Interviewer: The target is an anti-sigma factor antagonist from a Gammaproteobacteria bacterium.

Target sequence: MNVSTEVNNTITVARLDGRLDAAAVRNYRDELKKTTEGLDKWMILNMENVDFIDSSGLGLIVSLVRNARENNADVAISNLSAQAQTLFELTRMTRIFSIYADENSALESLS

Starting minibinder: PPESSFEEVLRIAKEEFGIDVEELMREVKKNPILQIILDAMPNILKELKEDDDDDDEFDELMKDVFKEQFELLKKKVKEKNQ

Predicted starting complex, target first:
């Protein structure tokens, strides 16, 4: 899995590419948590290129939201695949996260 | 994901939500949807425990999500018994 990050009008956009599984958590947890500590207000996790997510990946996303909120910021999610959307709905994770169909919708809503 | 987190989930299911753990485990083996829900619960429990567990707004939200997940498990187990 690869992660690219940019800032767009004070909103940090992290674009995930690949599998969001235990290996990805091991490799990127510290980097992504550190990013949430430096946010102005919002991070968007763009998951367009995430083709697999499991409970380990869900745990990472929950921890990022918790860490962001502890720092008076927040995390939104964009571009969930149908499989990831189903996982979020069945686990009630949709109650925790701001979810947008795509990155532009998230940027428009959060600006 | 330590065994203690999963065992804690099962303990809470039985003690606080009245779920028959043996029946739950039988139904989880037959039903991929229940497995998805059950797999997520240790992650929630971990987040509740990694900081001081007192009066955090996020912790309250996660407790509500956790309770909702258990209510769904209980409902699904009862549907199979009909």
């Amino acid at each position: 899995m690869n992660v690219s990050t940019e800032v767009n009008n004070t909103i940090t956009v992290a674009r995930l590419d690949g599998r969001l599984d235990a290996a990805a958590v091991r490799n990127y947890r510290d980097e992504l948590k550190k990013t949430t500590e430096g946010l102005d207000k919002w991070m968007i996790l763009n998951m367009e290129n995430v083709d697999f997510i499991d409970s380990s990946g869900l745990g990472l996303i929950v921890s990022l939201v918790r860490n962001a909120r502890e720092n008076n910021a927040d995390v939104a999610i964009s571009n969930l695949s149908a499989q990831a959307q189903t996982l979020f709905e069945l686990t009630r994770m949709t109650r925790i996260f701001s979810i947008y169909a795509d990155e532009n919708s998230a940027l428009e809503s959060l600006s | 994901p330590p065994e203690s987190s999963f065992e804690e989930v099962l303990r809470i299911a039985k003690e606080e939500f009245g779920i028959d753990v043996e029946e739950l485990m039988r139904e989880v083996k037959k039903n991929p949807i229940l497995q998805i829900i059950l797999d997520a619960m240790p992650n929630i429990l971990k987040e509740l425990k990694e900081d001081d567990d007192d009066d955090d707004e996020f912790d309250e939200l996660m407790k509500d999500v956790f309770k909702e997940q258990f209510e769904l498990l209980k409902k699904k187990v009862k549907e199979k018994n009909q």

Designer: All structures and binding effects here are computed estimates, untested by experiment.

Interviewer: What do the binder edits I44K, E50D and Q69R do?

Designer: The predicted effect is strongly negative, with no reliable binding pose. In the parent, I44 rests on the target's M93, Q69 hydrogen-bonds to the backbone of target T91, and E50 has no steady partner. The new positive charges may suit a surface bearing R92 and R95 poorly. The starting design remains the parent.

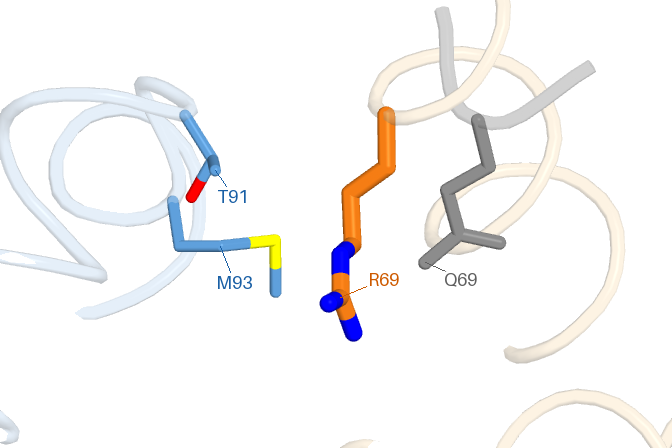
Q69R is shown near target T91 and M93, with the old side chain gray, the new one orange and target residues blue. In every panel, a dashed line is a polar contact in that particular model; the text goes by what most predictions agree on, which may be fewer bonds.

Interviewer: How about E47F, E68L and L72F?

Designer: Predicted binding is essentially unchanged. F47 lies against the target's V62 and S63, where the glutamate only grazed the surface, while F72 reaches target R92 and binder D51 meets target R66. However, L68 gives up the glutamate's salt bridges to target R92 and R95, keeping only packing on R92. Gains and losses may cancel, and the parent stays.

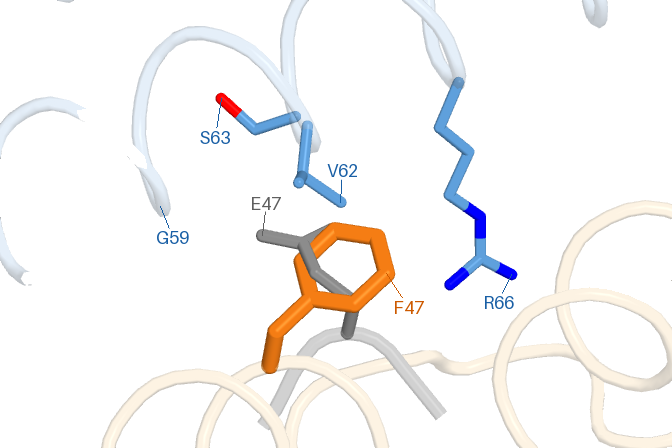
E47F is shown with target G59, V62, S63 and R66.

Interviewer: And I44W, F58W and V65Y?

Designer: This variant is expected to be a much weaker binder, and its placement is uncertain. On the parent's fourth helix, F58 sits against target V62, V65, R66 and I96, and the binder's own V65 against target R92, R95 and I96. Enlarging both, along with I44, may overcrowd the interface.

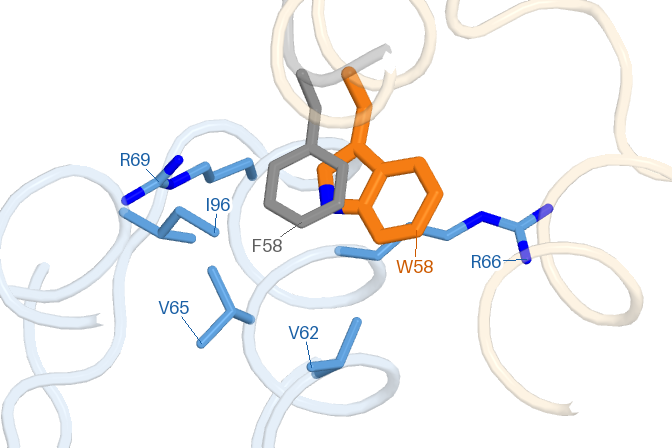
F58W is shown with target V62, V65, R66, R69 and I96.

Interviewer: What happens with I36K, I44L and F58R?

Designer: They are expected to hurt badly, leaving no dependable model of the complex. The parent's I36 covers target L87, and F58 covers a largely nonpolar patch. Burying charges there is probably costly, which also makes the milder I44L impossible to judge.

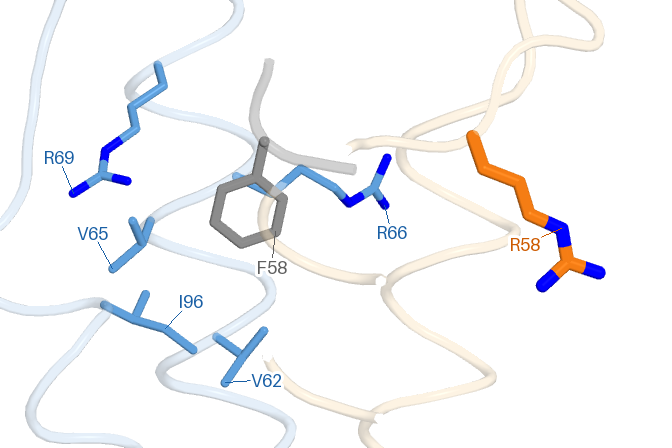
F58R, laid onto the parent's pose, is shown with target V62, V65, R66, R69 and I96.

Interviewer: Where do D39E, E47H and F58G lead?

Designer: To a strongly negative predicted effect, without a convincing pose. The parent's D39 merely brushes target S55, as E47 does G59 and S63. I suspect F58G most, since glycine removes the ring covering target V62 and I96 and tends to destabilize a helix.

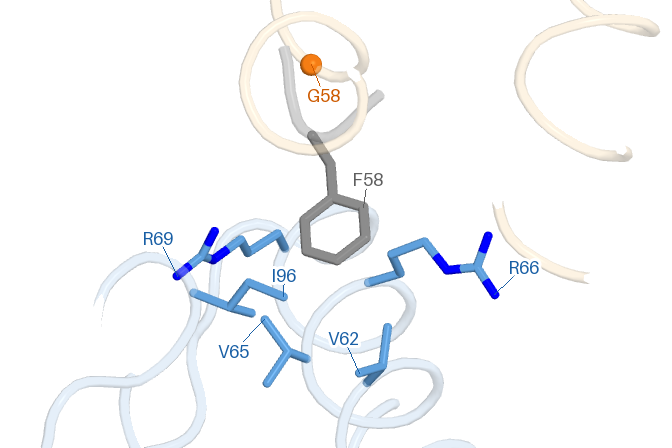
F58G is shown with target V62, V65, R66, R69 and I96.

Interviewer: What about A40G with V65I?

Designer: The pair is expected to help, and this variant becomes the parent. I65 keeps the valine's target partners, R92, R95 and I96, with a little more nonpolar surface. G40 loses the alanine's contact with target T91 and just skims S55. The pose shifts: binder I37 now meets T91 and L61 meets R95, while I44 leaves M93 and Q69 stops packing on T91. The smaller and larger side chains may together let the helices settle better.

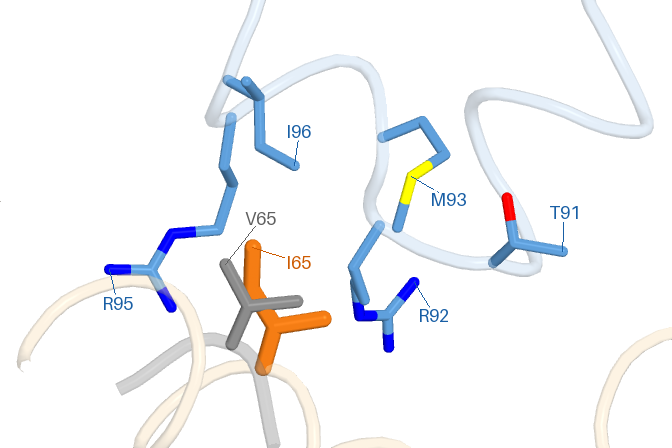
V65I is shown with target T91, R92, M93, R95 and I96.

Interviewer: How do I36L, M41L and N43G fare?

Designer: The variant is expected to be a weaker binder. L36 retains target L87 but loses S55, position 41 still has no stable contact, and G43 gains only a light touch on target S55 and G59. Elsewhere, binder D39 forms a backbone hydrogen bond to S55, E47 meets V62 and Q69 packs on T91 again, while E68 loses packing on R95. These contacts don't clearly explain the decline, though another glycine might loosen the third helix.

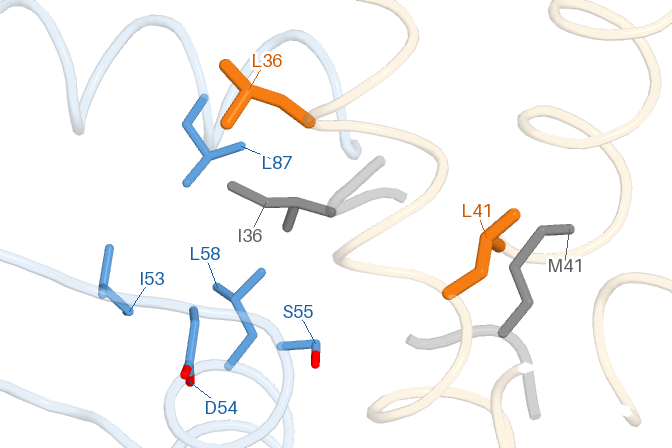
I36L and M41L are shown with target I53, D54, S55, L58 and L87.

Interviewer: And D53V with D55Y?

Designer: The predicted effect is negative, and the binder has no trustworthy placement. Both aspartates lie in an acidic binder loop without lasting target contacts, so lost contacts can't account for it. The loop's shape or charge may matter.

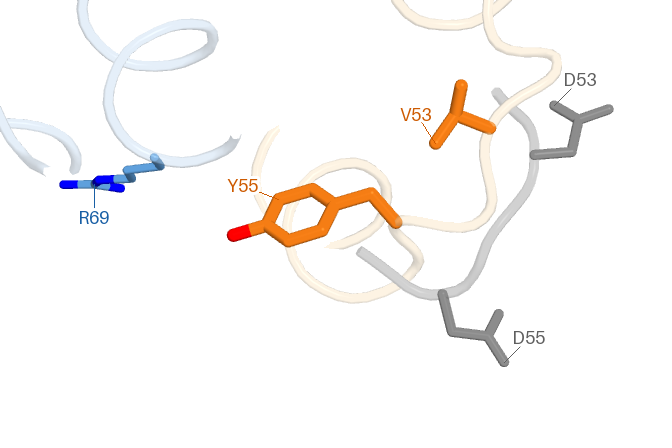
D55Y and D53V, laid onto the parent's pose, are shown with target R69.

Interviewer: What comes of M41L and E50Q?

Designer: A much weaker binder is expected, with no well-defined pose. Neither M41, in the third helix, nor E50, in the following loop, steadily touches the target in the parent. The cause is unclear, although M41L also appeared in an earlier unfavorable variant.

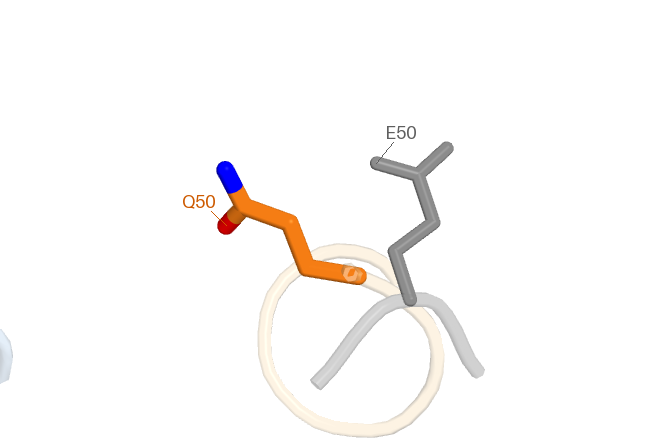
E50Q is laid onto the parent's pose, with no target residue close enough to draw.

Interviewer: How about D51E and F58H?

Designer: They are expected to hurt considerably, and the docking becomes uncertain. D51 only grazes target R66, whereas F58 in this parent contacts target V62, V65, R66, R69 and I96. Histidine keeps a ring but is smaller and more polar, so it probably covers that patch less well.

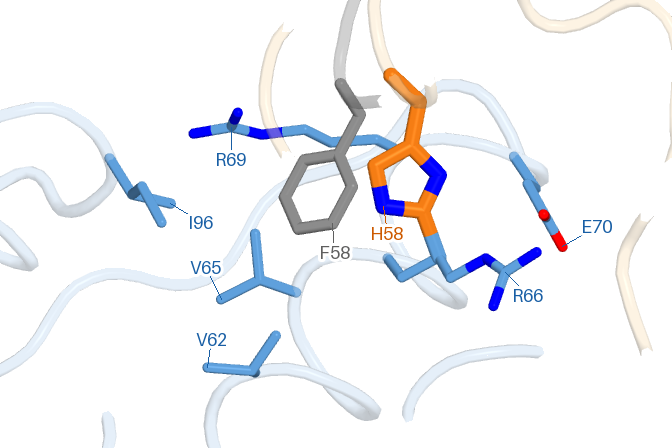
F58H is shown with target V62, V65, R66, R69, E70 and I96.

Interviewer: What do L61E and I65T do?

Designer: Their predicted effect is strongly negative, and no credible pose emerges. Both original side chains press on target R95 and I96, and I65 also on R92. Glutamate might seem attractive beside arginine, but these positions probably need nonpolar groups against I96 and the arginines' hydrocarbon stems.

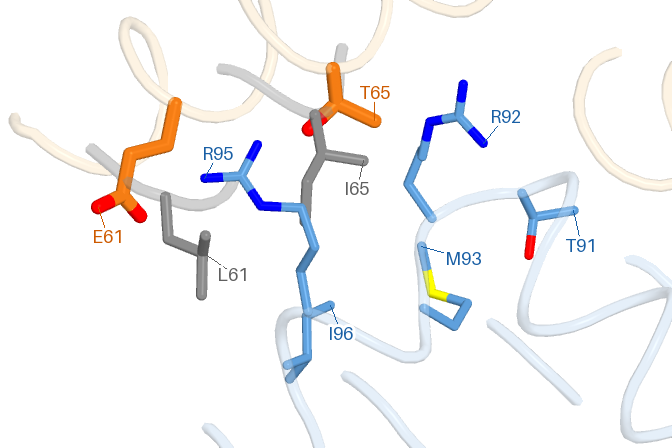
I65T and L61E, laid onto the parent's pose, are shown with target T91, R92, M93, R95 and I96.

Interviewer: And D51A, F58I and I65V?

Designer: This variant is expected to be a far weaker binder, with its position unresolved. D51A alters a marginal contact with target R66, while the other edits shrink side chains bordering target I96. Valine at 65 supported a pose in the starting design, so I suspect isoleucine is a poor substitute for the broad, flat ring of F58.

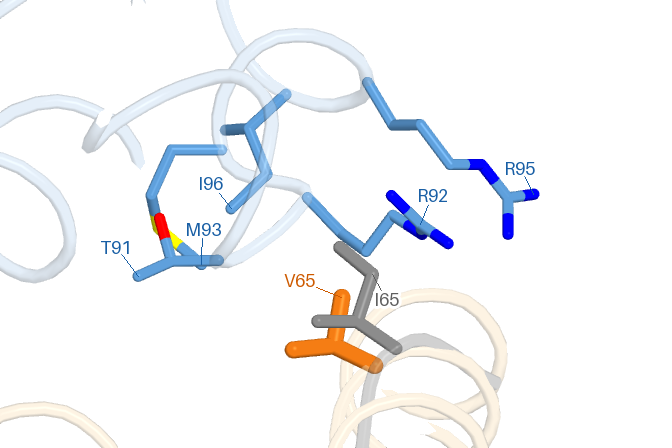
I65V, laid onto the parent's pose, is shown with target T91, R92, M93, R95 and I96.

Interviewer: What happens with S4V, E50Q and L72Y?

Designer: The predicted effect is strongly positive, making this the new parent. L72 hardly reached target L90, but the longer tyrosine packs against it, and binder I36 gains target D54. Positions 4 and 50 remain without steady contacts. Covering L90 with a ring is a plausible explanation, though Y72 is not isolated. E50Q is tolerated here, which points toward M41L in their earlier pairing.

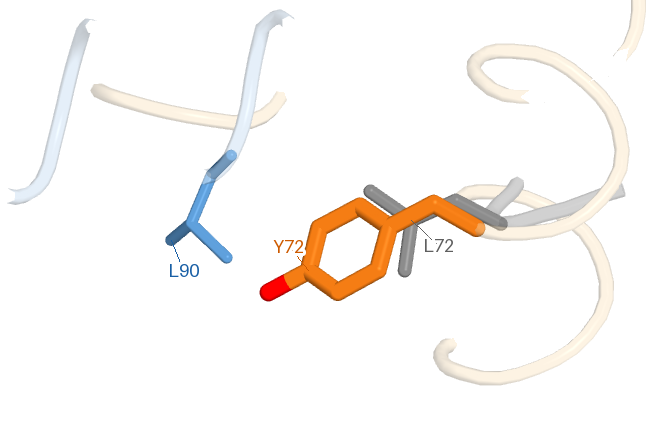
L72Y is shown with target L90.

Interviewer: How do I19V, M41L and L73I fare?

Designer: They are expected to hurt substantially. None of these positions holds a stable target contact before or after, and the visible loss is binder I36 leaving target D54. That seems too little to explain the result, so altered packing within the binder may contribute.

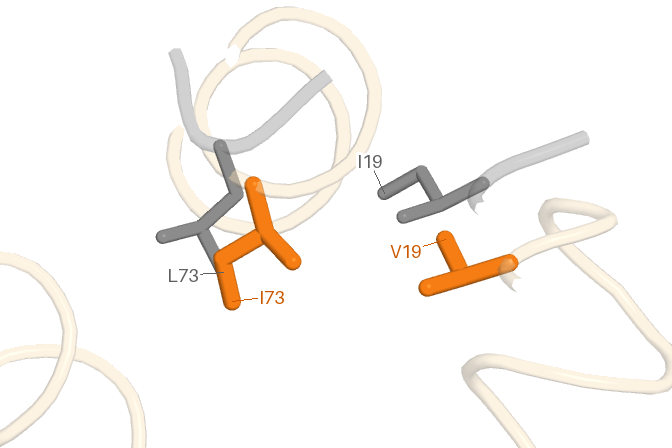
I19V and L73I are shown, with no target residue near enough to draw.

Interviewer: What about P1S, E47S and D55Y?

Designer: This variant is expected to be a stronger binder and takes over as the parent. E47 had a salt bridge to target R66, which serine loses, and positions 1 and 55 have no lasting contact either way. The contacts don't explain the gain, but that bridge appears dispensable. D55Y was also in an unfavorable variant, so D53V or the different parent may have mattered there.

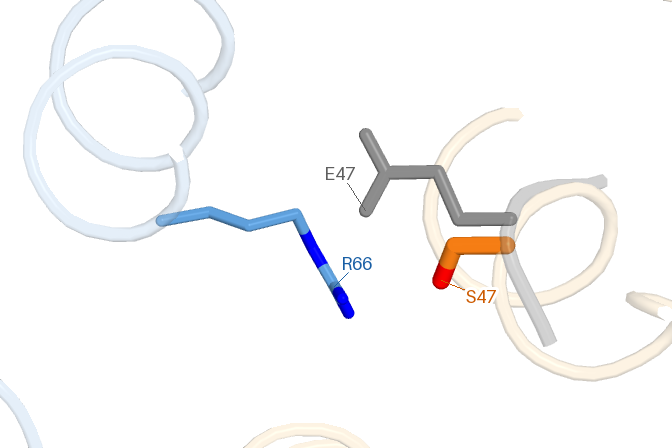
E47S is shown with target R66.

Interviewer: And K29A, I36L and K80A?

Designer: The predicted effect is negative, so the parent stays. L36 keeps target D54 and L87 but trades S55 for L58. Neither the lysines nor their replacements engage the target steadily. Both variants carrying I36L lose the S55 contact and fare worse, suggesting isoleucine's shape fits better, though other edits accompany it each time.

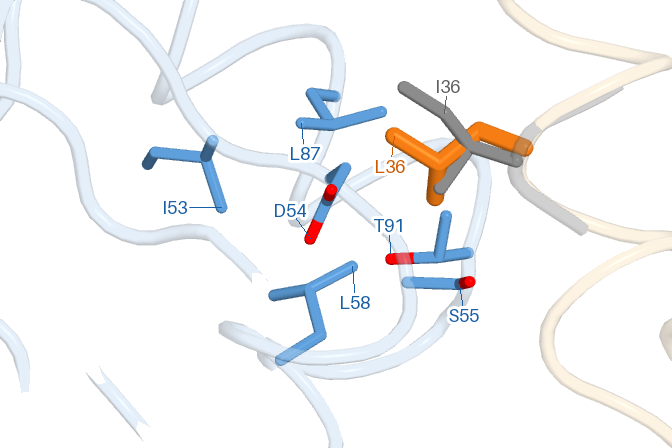
I36L is shown with target I53, D54, S55, L58, L87 and T91.

Interviewer: Which design is best overall?

Designer: The current parent, which carries P1S, S4V, A40G, E47S, E50Q, D55Y, V65I and L72Y. It is expected to be a much stronger binder than the start, and its interface is confidently predicted.

Final sequence: SPEVSFEEVLRIAKEEFGIDVEELMREVKKNPILQIILDGMPNILKSLKQDDDDYDEFDELMKDIFKEQFEYLKKKVKEKNQ

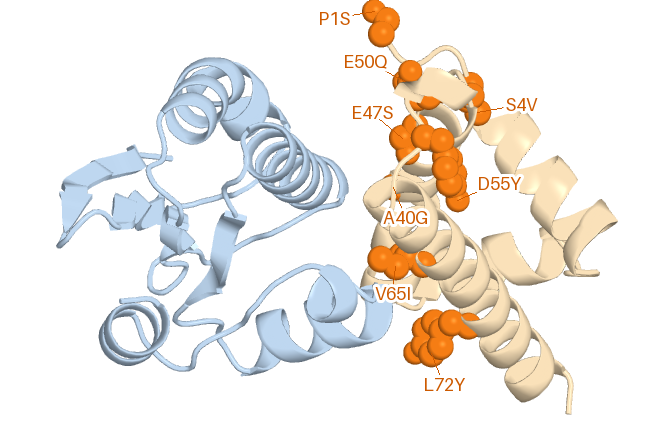
The final complex shows the target in pale blue, the binder in pale orange and side chains differing from the start as orange spheres.

Interviewer: What does this target want from a binder?

Designer: The predictions favor well-fitted nonpolar side chains on two helices. On the binder's fourth helix, F58 covers target V62, V65, R66 and I96, with M62 beside it on V62 and I96. Aliphatic L61 and I65 cover I96 and the neighboring arginines, and aromatic Y72 reaches L90. The third helix supplies isoleucines: I33 on target L87 and L90, I36 on D54, S55 and L87, and I37 on T91.

Polar partners complete the modelled interface. Binder D59 forms a salt bridge with target R66, E68 pairs with R92 and R95, and Q69 hydrogen-bonds to the T91 backbone.

The predictions argue against replacing F58, putting charged or polar groups at 36, 61 or 65, and enlarging several interface residues at once. Even the conservative I36L and M41L appear only in unfavorable variants. Because edits always come in groups, these preferences for individual positions remain inferences.